Fitting a helical minibinder to a SnoaL-like protein

How does a small helical protein hold on to a surface where acidic, basic and oily side chains sit close together? That is the problem at this site on a SnoaL-like domain-containing protein from Subdoligranulum. Burying a charge costs it the company of water, so a binder has to offer polar groups suitable partners while also covering the nonpolar ones. Every effect described here comes from a computed assessment of a predicted structure, and nothing is measured.

The target sequence: MNWKEIITAEDREQFLEAVQDLHDSCIVQAVYTPSTYVEENGAMQPINTHSQLVITLQQQILGGGRNTIDLRFEEIVLFRLFPRPPRYDSIIYDCTLLRRDGLFYWADFHTSRIDASFGSIDLSDPGKGAGTWVVAKKMFWKMEQTGWKRTPEG

The starting binder, 63 residues long: MDKEKLEQLKEEAEYEKKRFFRIAKFLFKRSGGNPSDHEIQEIIRAFDEFVDAAIALEKFLRQ

Structure prediction before any mutation:
Amino acid sequence: MNWKEIITAEDREQFLEAVQDLHDSCIVQAVYTPSTYVEENGAMQPINTHSQLVITLQQQILGGGRNTIDLRFEEIVLFRLFPRPPRYDSIIYDCTLLRRDGLFYWADFHTSRIDASFGSIDLSDPGKGAGTWVVAKKMFWKMEQTGWKRTPEG
Amino acid sequence: MDKEKLEQLKEEAEYEKKRFFRIAKFLFKRSGGNPSDHEIQEIIRAFDEFVDAAIALEKFLRQ
């Protein structure tokens, strides 16, 4: 399945409905790729204009199987990857996806609050239900059902 | 009146309203029109969260 970009409020609603707000999912991988590098000849390329973060989730399907959901964030302002404490349940009940001033605010927990300083300090009190969140200019998603696949009728 | 704060509160209330309808639609569909008591509590919680956002907006407008 090809990446779908979330651009409009309708795109956001379609995404949230398709993935059921990430209900009963967990994060299985996160890959951050900045656009900075040092060339083979030693030249420094220090501008991080095209950073990317890909978060992969697996979502439980009632009756068996799973969805694999990939979220790709581009032009990242700030993010936090919060590993849940060992032996603690890491299930996502639902997520938050809001847009303000041209930026997406995604969190692996529900909140209706977006602080204007979202990217300057921890989004929540360190002692509150801390989670994973991303602030980025662009967001893409794709989903594939994996596990128990139906055999096409021949 | 802070127009930025007003638009933020409106956007948040609209988001919570749409979330409530998504959750309700999903749980009714998954249950075949007969959600469990737990699923009903999930729907009520989503509604209460929308009400909270609506009250926050109303309090701001009364200032």
């Amino acid at each position: 399945m090809n990446w779908k970009e979330i651009i409009t409020a309708e795109d956001r609603e379609q995404f949230l409905e398709a993935v059921q707000d990430l209900h009963d999912s967990c994060i299985v991988q996160a890959v951050y790729t900045p656009s900075t590098y040092v060339e083979e000849n030693g030249a420094m390329q220090p501008i991080n204009t095209h950073s990317q973060l890909v978060i992969t989730l697996q979502q439980q399907i009632l009756g068996g199987g799973r969805n694999t959901i990939d979220l790709r964030f581009e032009e990242i302002v700030l993010f936090r990857l919060f590993p849940r404490p060992p032996r603690y349940d890491s299930i996502i009940y639902d997520c938050t996806l809001l847009r303000r001033d041209g930026l997406f605010y995604w969190a692996d927990f529900h909140t209706s609050r977006i602080d204007a300083s979202f990217g300057s300090i921890d989004l929540s009190d360190p002692g509150k239900g801390a989670g994973t969140w991303v602030v980025a200019k662009k967001m893409f998603w794709k989903m594939e059902q994996t596990g128990w696949k139906r055999t096409p009728e021949g | 009146m802070d127009k930025e704060k007003l638009e933020q509160l409106k956007e948040e209330a609209e988001y919570e309203k749409k979330r409530f309808f998504r959750i309700a639609k999903f749980l009714f569909k998954r249950s075949g029109g007969n959600p469990s008591d737990h699923e009903i509590q999930e729907i009520i919680r989503a509604f209460d969260e929308f009400v909270d956002a609506a009250i926050a907006l109303e309090k701001f407008l009364r200032q």

The binder presents mainly its first helix, with E49 reaching in from the second. Each step alters the best design so far, and its changes stay only if the result ranks higher.

Step 1, E11T with E16V, ranks lower. The binder's E16 hydrogen bonds to the target's H110 and rests against S112, whereas valine has no polar tip and only grazes S112. Position 11 makes little contact either way. The salt bridge from the binder's E12 to the target's R100 also disappears, so the cost may extend beyond the changed positions.

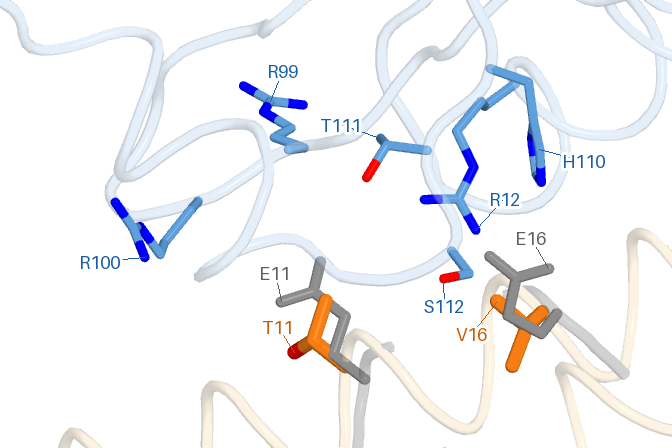
E16V and E11T near the target's R12, H110 and S112, with old side chains in gray, new ones in orange and target residues in blue. The close-ups each come from a single predicted structure, whose polar contacts are dashed; the discussion ignores those that don't recur across predictions.

In step 2, K18R and R19I are expected to hurt badly, and the model cannot place the binder with confidence. K18 lies against the target's E13, while R19 forms a salt bridge with the target's D94 and leans on H110. The first change keeps its positive charge and the second does not, making the abandoned D94 the likelier problem.

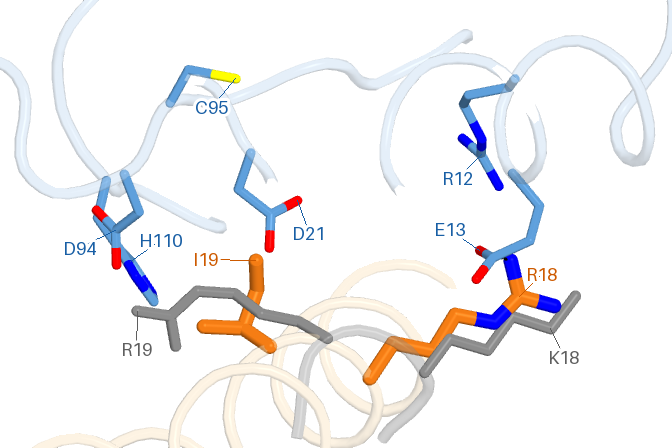
R19I and K18R with the target's E13, D94 and H110.

With R19N and I23M in step 3, the modelled interaction gets weaker. Asparagine still hydrogen bonds to the target's D94 and touches H110, and methionine makes fuller contact with D94 than isoleucine does. A neutral hydrogen bond and extra packing apparently fall short of replacing the charge pair.

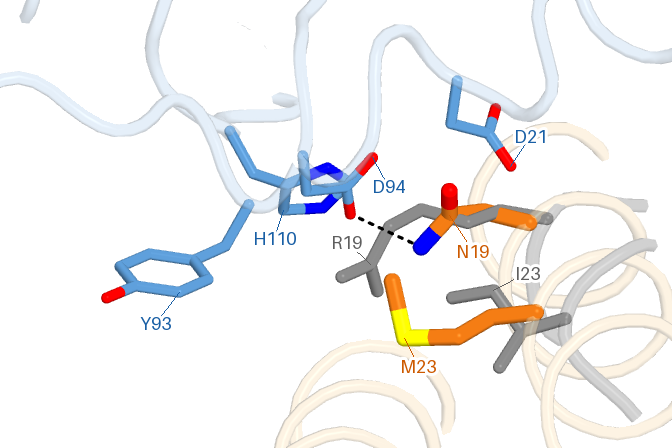
R19N and I23M beside the target's D94 and H110.

Step 4 combines Y15V and R22K, and ranks far lower, with no reliable pose. The binder's Y15 covers the target's L16, T96, L97 and L98 and hydrogen bonds to the L97 backbone, a reach that valine lacks. R22 bridges to the target's E13 and D21, and lysine, though positive, may be less able to serve both. Either loss could be responsible.

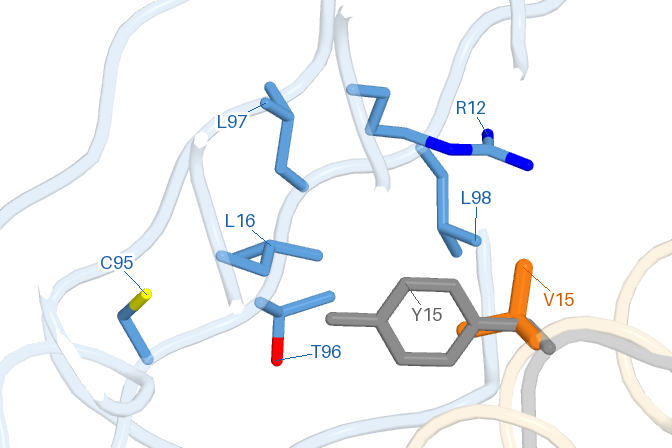
Y15V, laid onto the earlier design's pose, among the target's L16, T96, L97 and L98.

Step 5 brings Q8D and L27F, which are expected to help. Near the start of the first helix, glutamine's hydrogen bond to the target's R100 becomes a salt bridge from aspartate. Phenylalanine at 27 brushes the target's H23, where leucine has no steady contact. The new charge pair is the more obvious explanation, though the changes are not tested apart. Both carry forward.

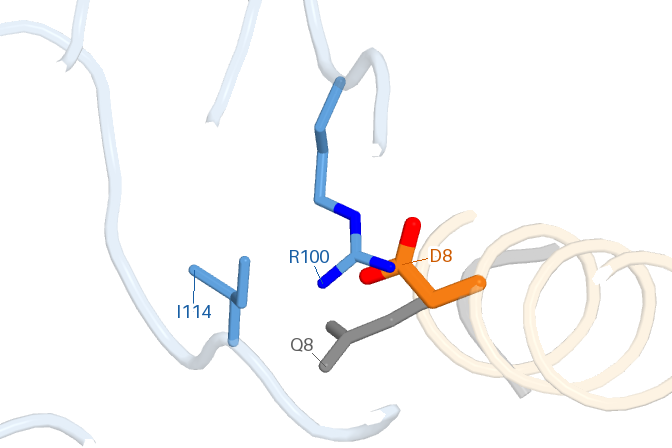
Q8D with the target's R100 and I114.

F26Y and E49K, in step 6, rank lower. Tyrosine gains a hydrogen bond to the target's Q20 but gives up phenylalanine's contact with H23. Lysine at 49 keeps touching the target's H110 and adds a hydrogen bond to it. The contacts do not clearly explain the drop, and new hydrogen bonds are evidently no guarantee of a gain.

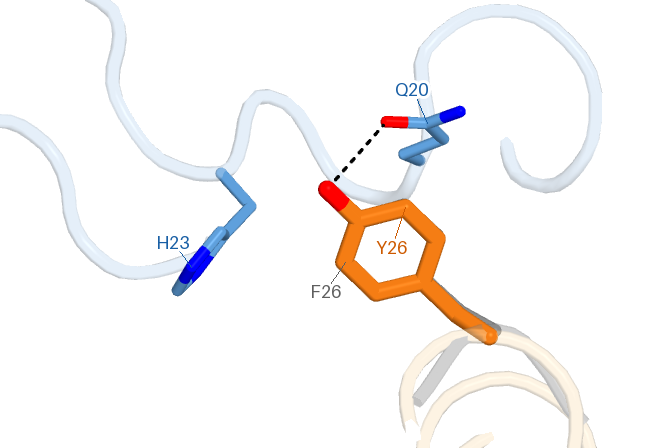
F26Y next to the target's Q20 and H23.

The modelled interaction gets much weaker in step 7, with E12G and R19S, and the binder's placement becomes uncertain. These changes remove the side chains that form salt bridges with the target's R100 and D94. Glycine also tends to destabilize a helix, which may add to the damage.

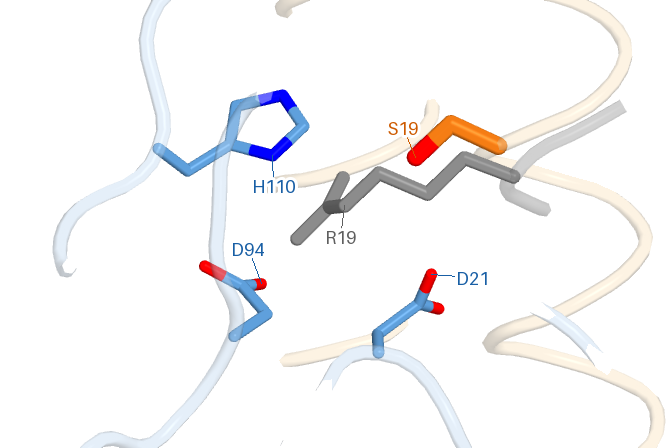
R19S with the target's D21, D94 and H110.

Step 8 tries K18I and R22Q, a pair expected to hurt severely. No dependable pose emerges. Both positions face the target's acidic E13, and R22 also pairs with D21, so making them neutral plausibly leaves this patch without the positive charge it needs.

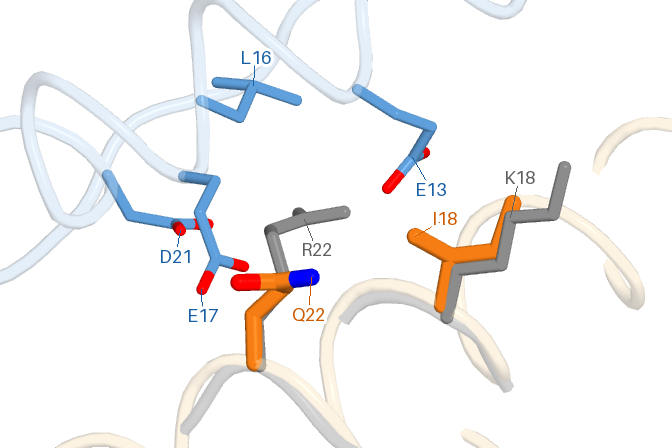
R22Q and K18I, laid onto the earlier design's pose, facing the target's E13, E17 and D21.

In step 9, K18G with F26V ranks lower. Glycine keeps only a trace of lysine's contact with the target's E13, and valine skims Q20 where phenylalanine lies against both Q20 and H23. Smaller residues seem to cover too little. The binder still finds a pose without K18, however, which points to R22Q as the likelier culprit in step 8.

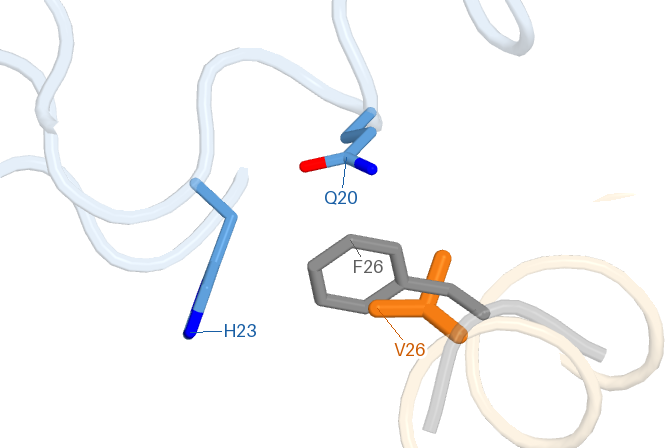
F26V near the target's Q20 and H23.

With E11D and E16Y in step 10, the modelled interaction gets much stronger. Position 11 forms a salt bridge with the target's R12 both before and after. At 16, tyrosine trades glutamate's contacts with the target's H110 for packing against L98 and a hydrogen bond to the T111 backbone, while staying against S112. A ring that covers a leucine and also offers a polar tip is the probable source of the gain, although E11D may contribute.

The neighbors adjust too. The binder's E49 gains a hydrogen bond to H110, and D8 swaps its R100 salt bridge for a hydrogen bond to the backbone of the target's D101, despite their like charges. The binder's F26 and R30 lose touch with the target's Q20 and L62. This becomes the best design so far.

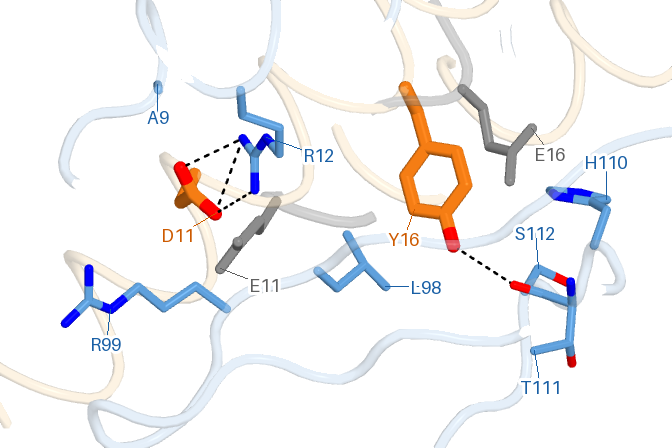
E16Y and E11D with the target's R12, L98, H110, T111 and S112.

Step 11, R19W with E49V, ranks far lower. Both new side chains still lie against the target's H110, but the hydrogen bonds to it are gone, as is the salt bridge with D94. Nonpolar bulk appears to be a poor substitute for polar partners here.

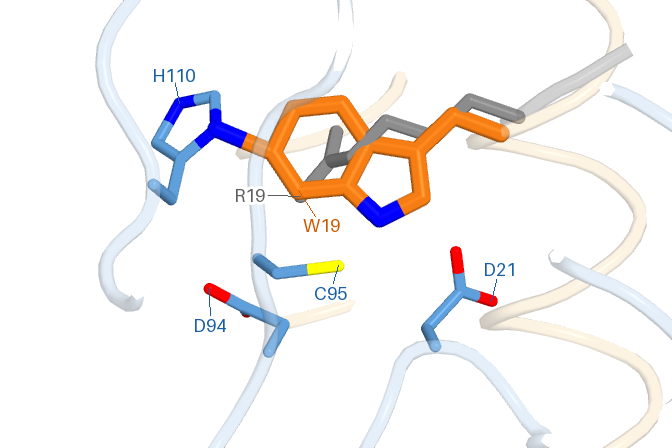
R19W beside the target's D94 and H110.

D8W and E12L are expected to hurt in step 12. Tryptophan spreads over the target's L98, R99, R100 and I114, and leucine also meets L98. The price is the E12 salt bridge with R100 and the D8 hydrogen bond to the D101 backbone, which seem to be worth more than the added coverage.

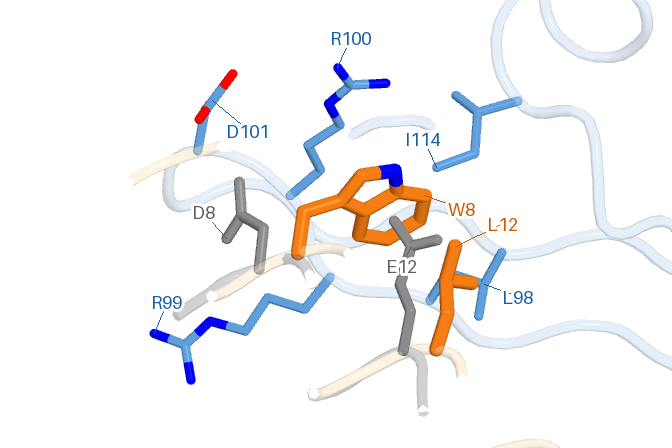
D8W and E12L around the target's L98, R100, D101 and I114.

Step 13 pairs E12N with Y16E, and the modelled interaction weakens. Glutamate at 16 regains its hydrogen bond to the target's H110 but loses the ring's contacts with L98, T111 and S112. Asparagine at 12 only grazes R100, which pairs with the binder's D11 instead. The result fits a preference for tyrosine at 16, though the loss of E12 clouds the comparison.

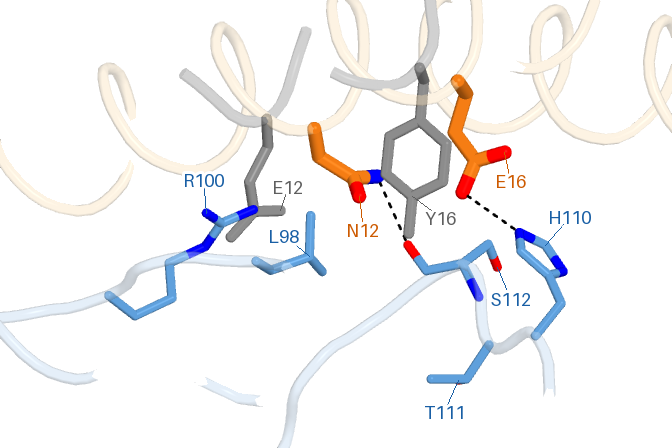
Y16E and E12N with the target's L98, R100, H110 and T111.

In step 14, Y15N and R19A rank much lower and leave the model unsure where the binder sits. Asparagine is too small to replace a ring that spans the target's R12, L16, L97 and L98, and alanine offers D94 no charge. Two likely anchors go at once, so their shares cannot be separated.

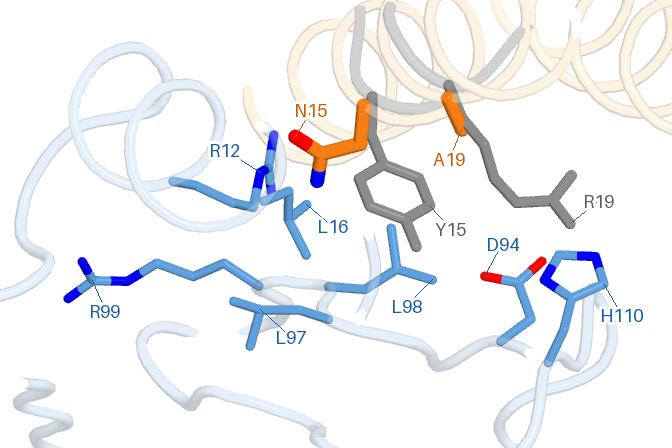
Y15N and R19A, laid onto the earlier design's pose, near the target's L16, D94, L97 and H110.

R22Q with F26W, step 15, is expected to do considerable harm, and no trustworthy pose is found. Glutamine cannot form arginine's salt bridges with the target's E13 and D21. Tryptophan might crowd the target's H23, but R22Q is the change shared with the similar outcome in step 8.

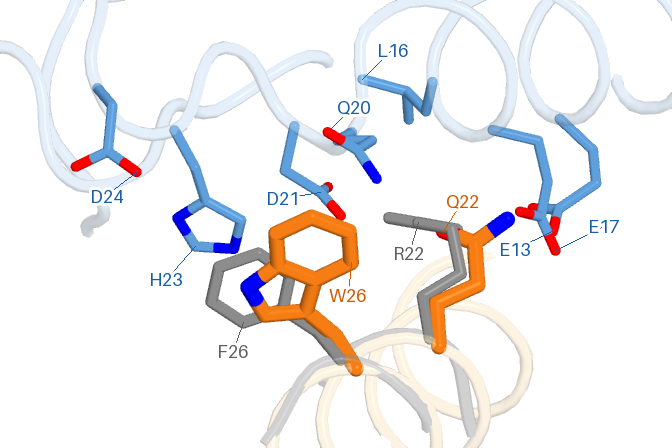
R22Q and F26W, laid onto the earlier design's pose, with the target's E13, D21 and H23.

Step 16 introduces E12I and Y16R, and ranks lower. Arginine hydrogen bonds to the backbone of the target's S112 but does not reproduce tyrosine's packing on L98. Isoleucine makes only faint contact with R100. The binder's D8 resumes its salt bridge with R100, apparently without making up for these losses.

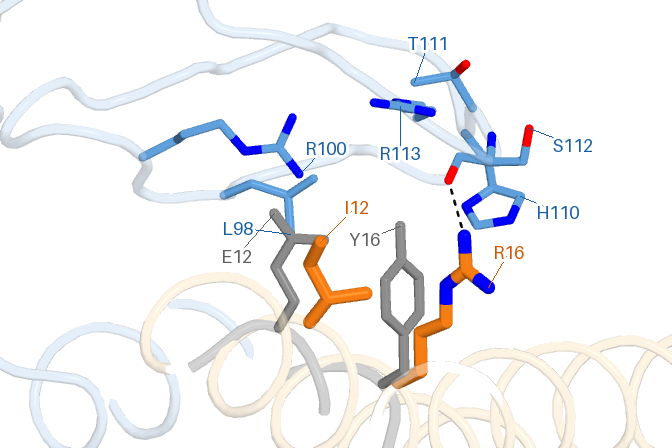
Y16R and E12I near the target's L98, R100 and S112.

The modelled interaction gets far weaker with Y15F and F26L in step 17. Phenylalanine at 15 keeps the ring's contacts with the target's R12, L16, L97 and L98, but without a hydroxyl it loses the hydrogen bond to the L97 backbone. Leucine at 26 loses hold of the target's H23. Since step 9 also shrinks position 26 at a smaller cost, the missing hydroxyl is a strong suspect.

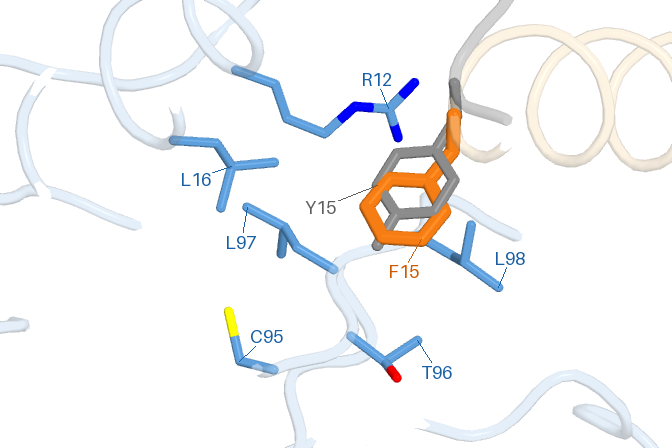
Y15F among the target's R12, L16, L97 and L98.

Step 18, Y16D with R22F, ranks far lower and yields no convincing placement. Aspartate lacks the ring that covers the target's L98, and phenylalanine brings no charge to E13 and D21. Every variant that replaces R22 loses its pose, though each carries a second change.

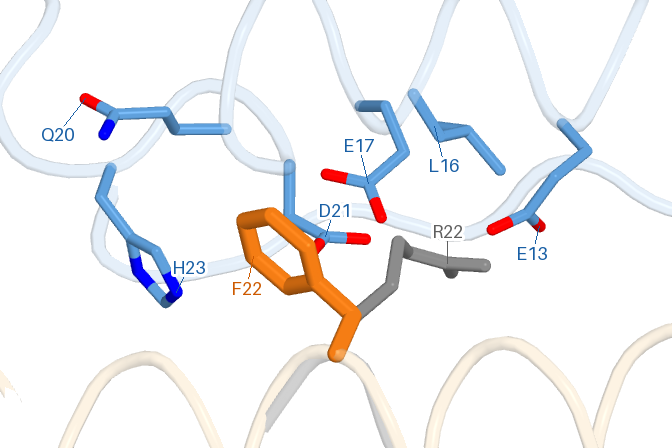
R22F, laid onto the earlier design's pose, facing the target's E13, L16 and D21.

The best design overall comes from step 10 and carries Q8D, E11D, E16Y and L27F. It ranks far higher than the start, and its interface is predicted with confidence.

The final sequence: MDKEKLEDLKDEAEYYKKRFFRIAKFFFKRSGGNPSDHEIQEIIRAFDEFVDAAIALEKFLRQ

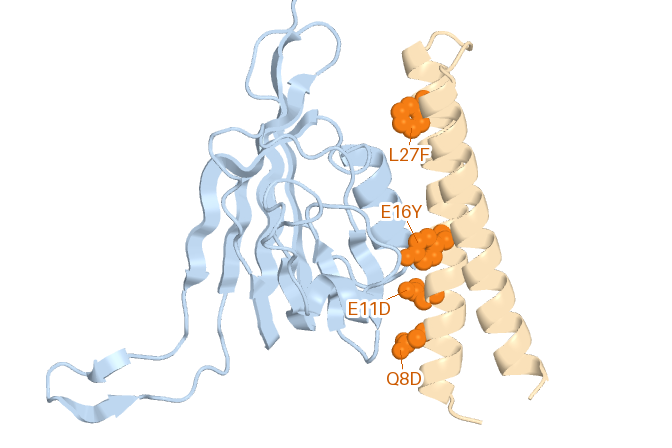
The whole final complex, with the target in pale blue, the binder in pale orange and side chains that differ from the start as orange spheres.

For this target, the predictions favor a helix with tyrosines at 15 and 16, each covering leucine surface while hydrogen bonding to the target's backbone, at L97 and T111 respectively. They favor arginine at 19 for the target's D94 and H110, and at 22 for its E13 and D21. Acidic residues at 8, 11 and 12 suit the region around the target's R12 and R100. In supporting roles, the binder's K18 and K25 face the target's E13 and E17, F26 meets H23, and E49 meets H110.

The predictions argue against shrinking the aromatic residues, removing the hydroxyl at 15, replacing either arginine, or trading salt bridges for nonpolar bulk. Because all the changes come in pairs, these preferences are inferences, firmest where several steps agree.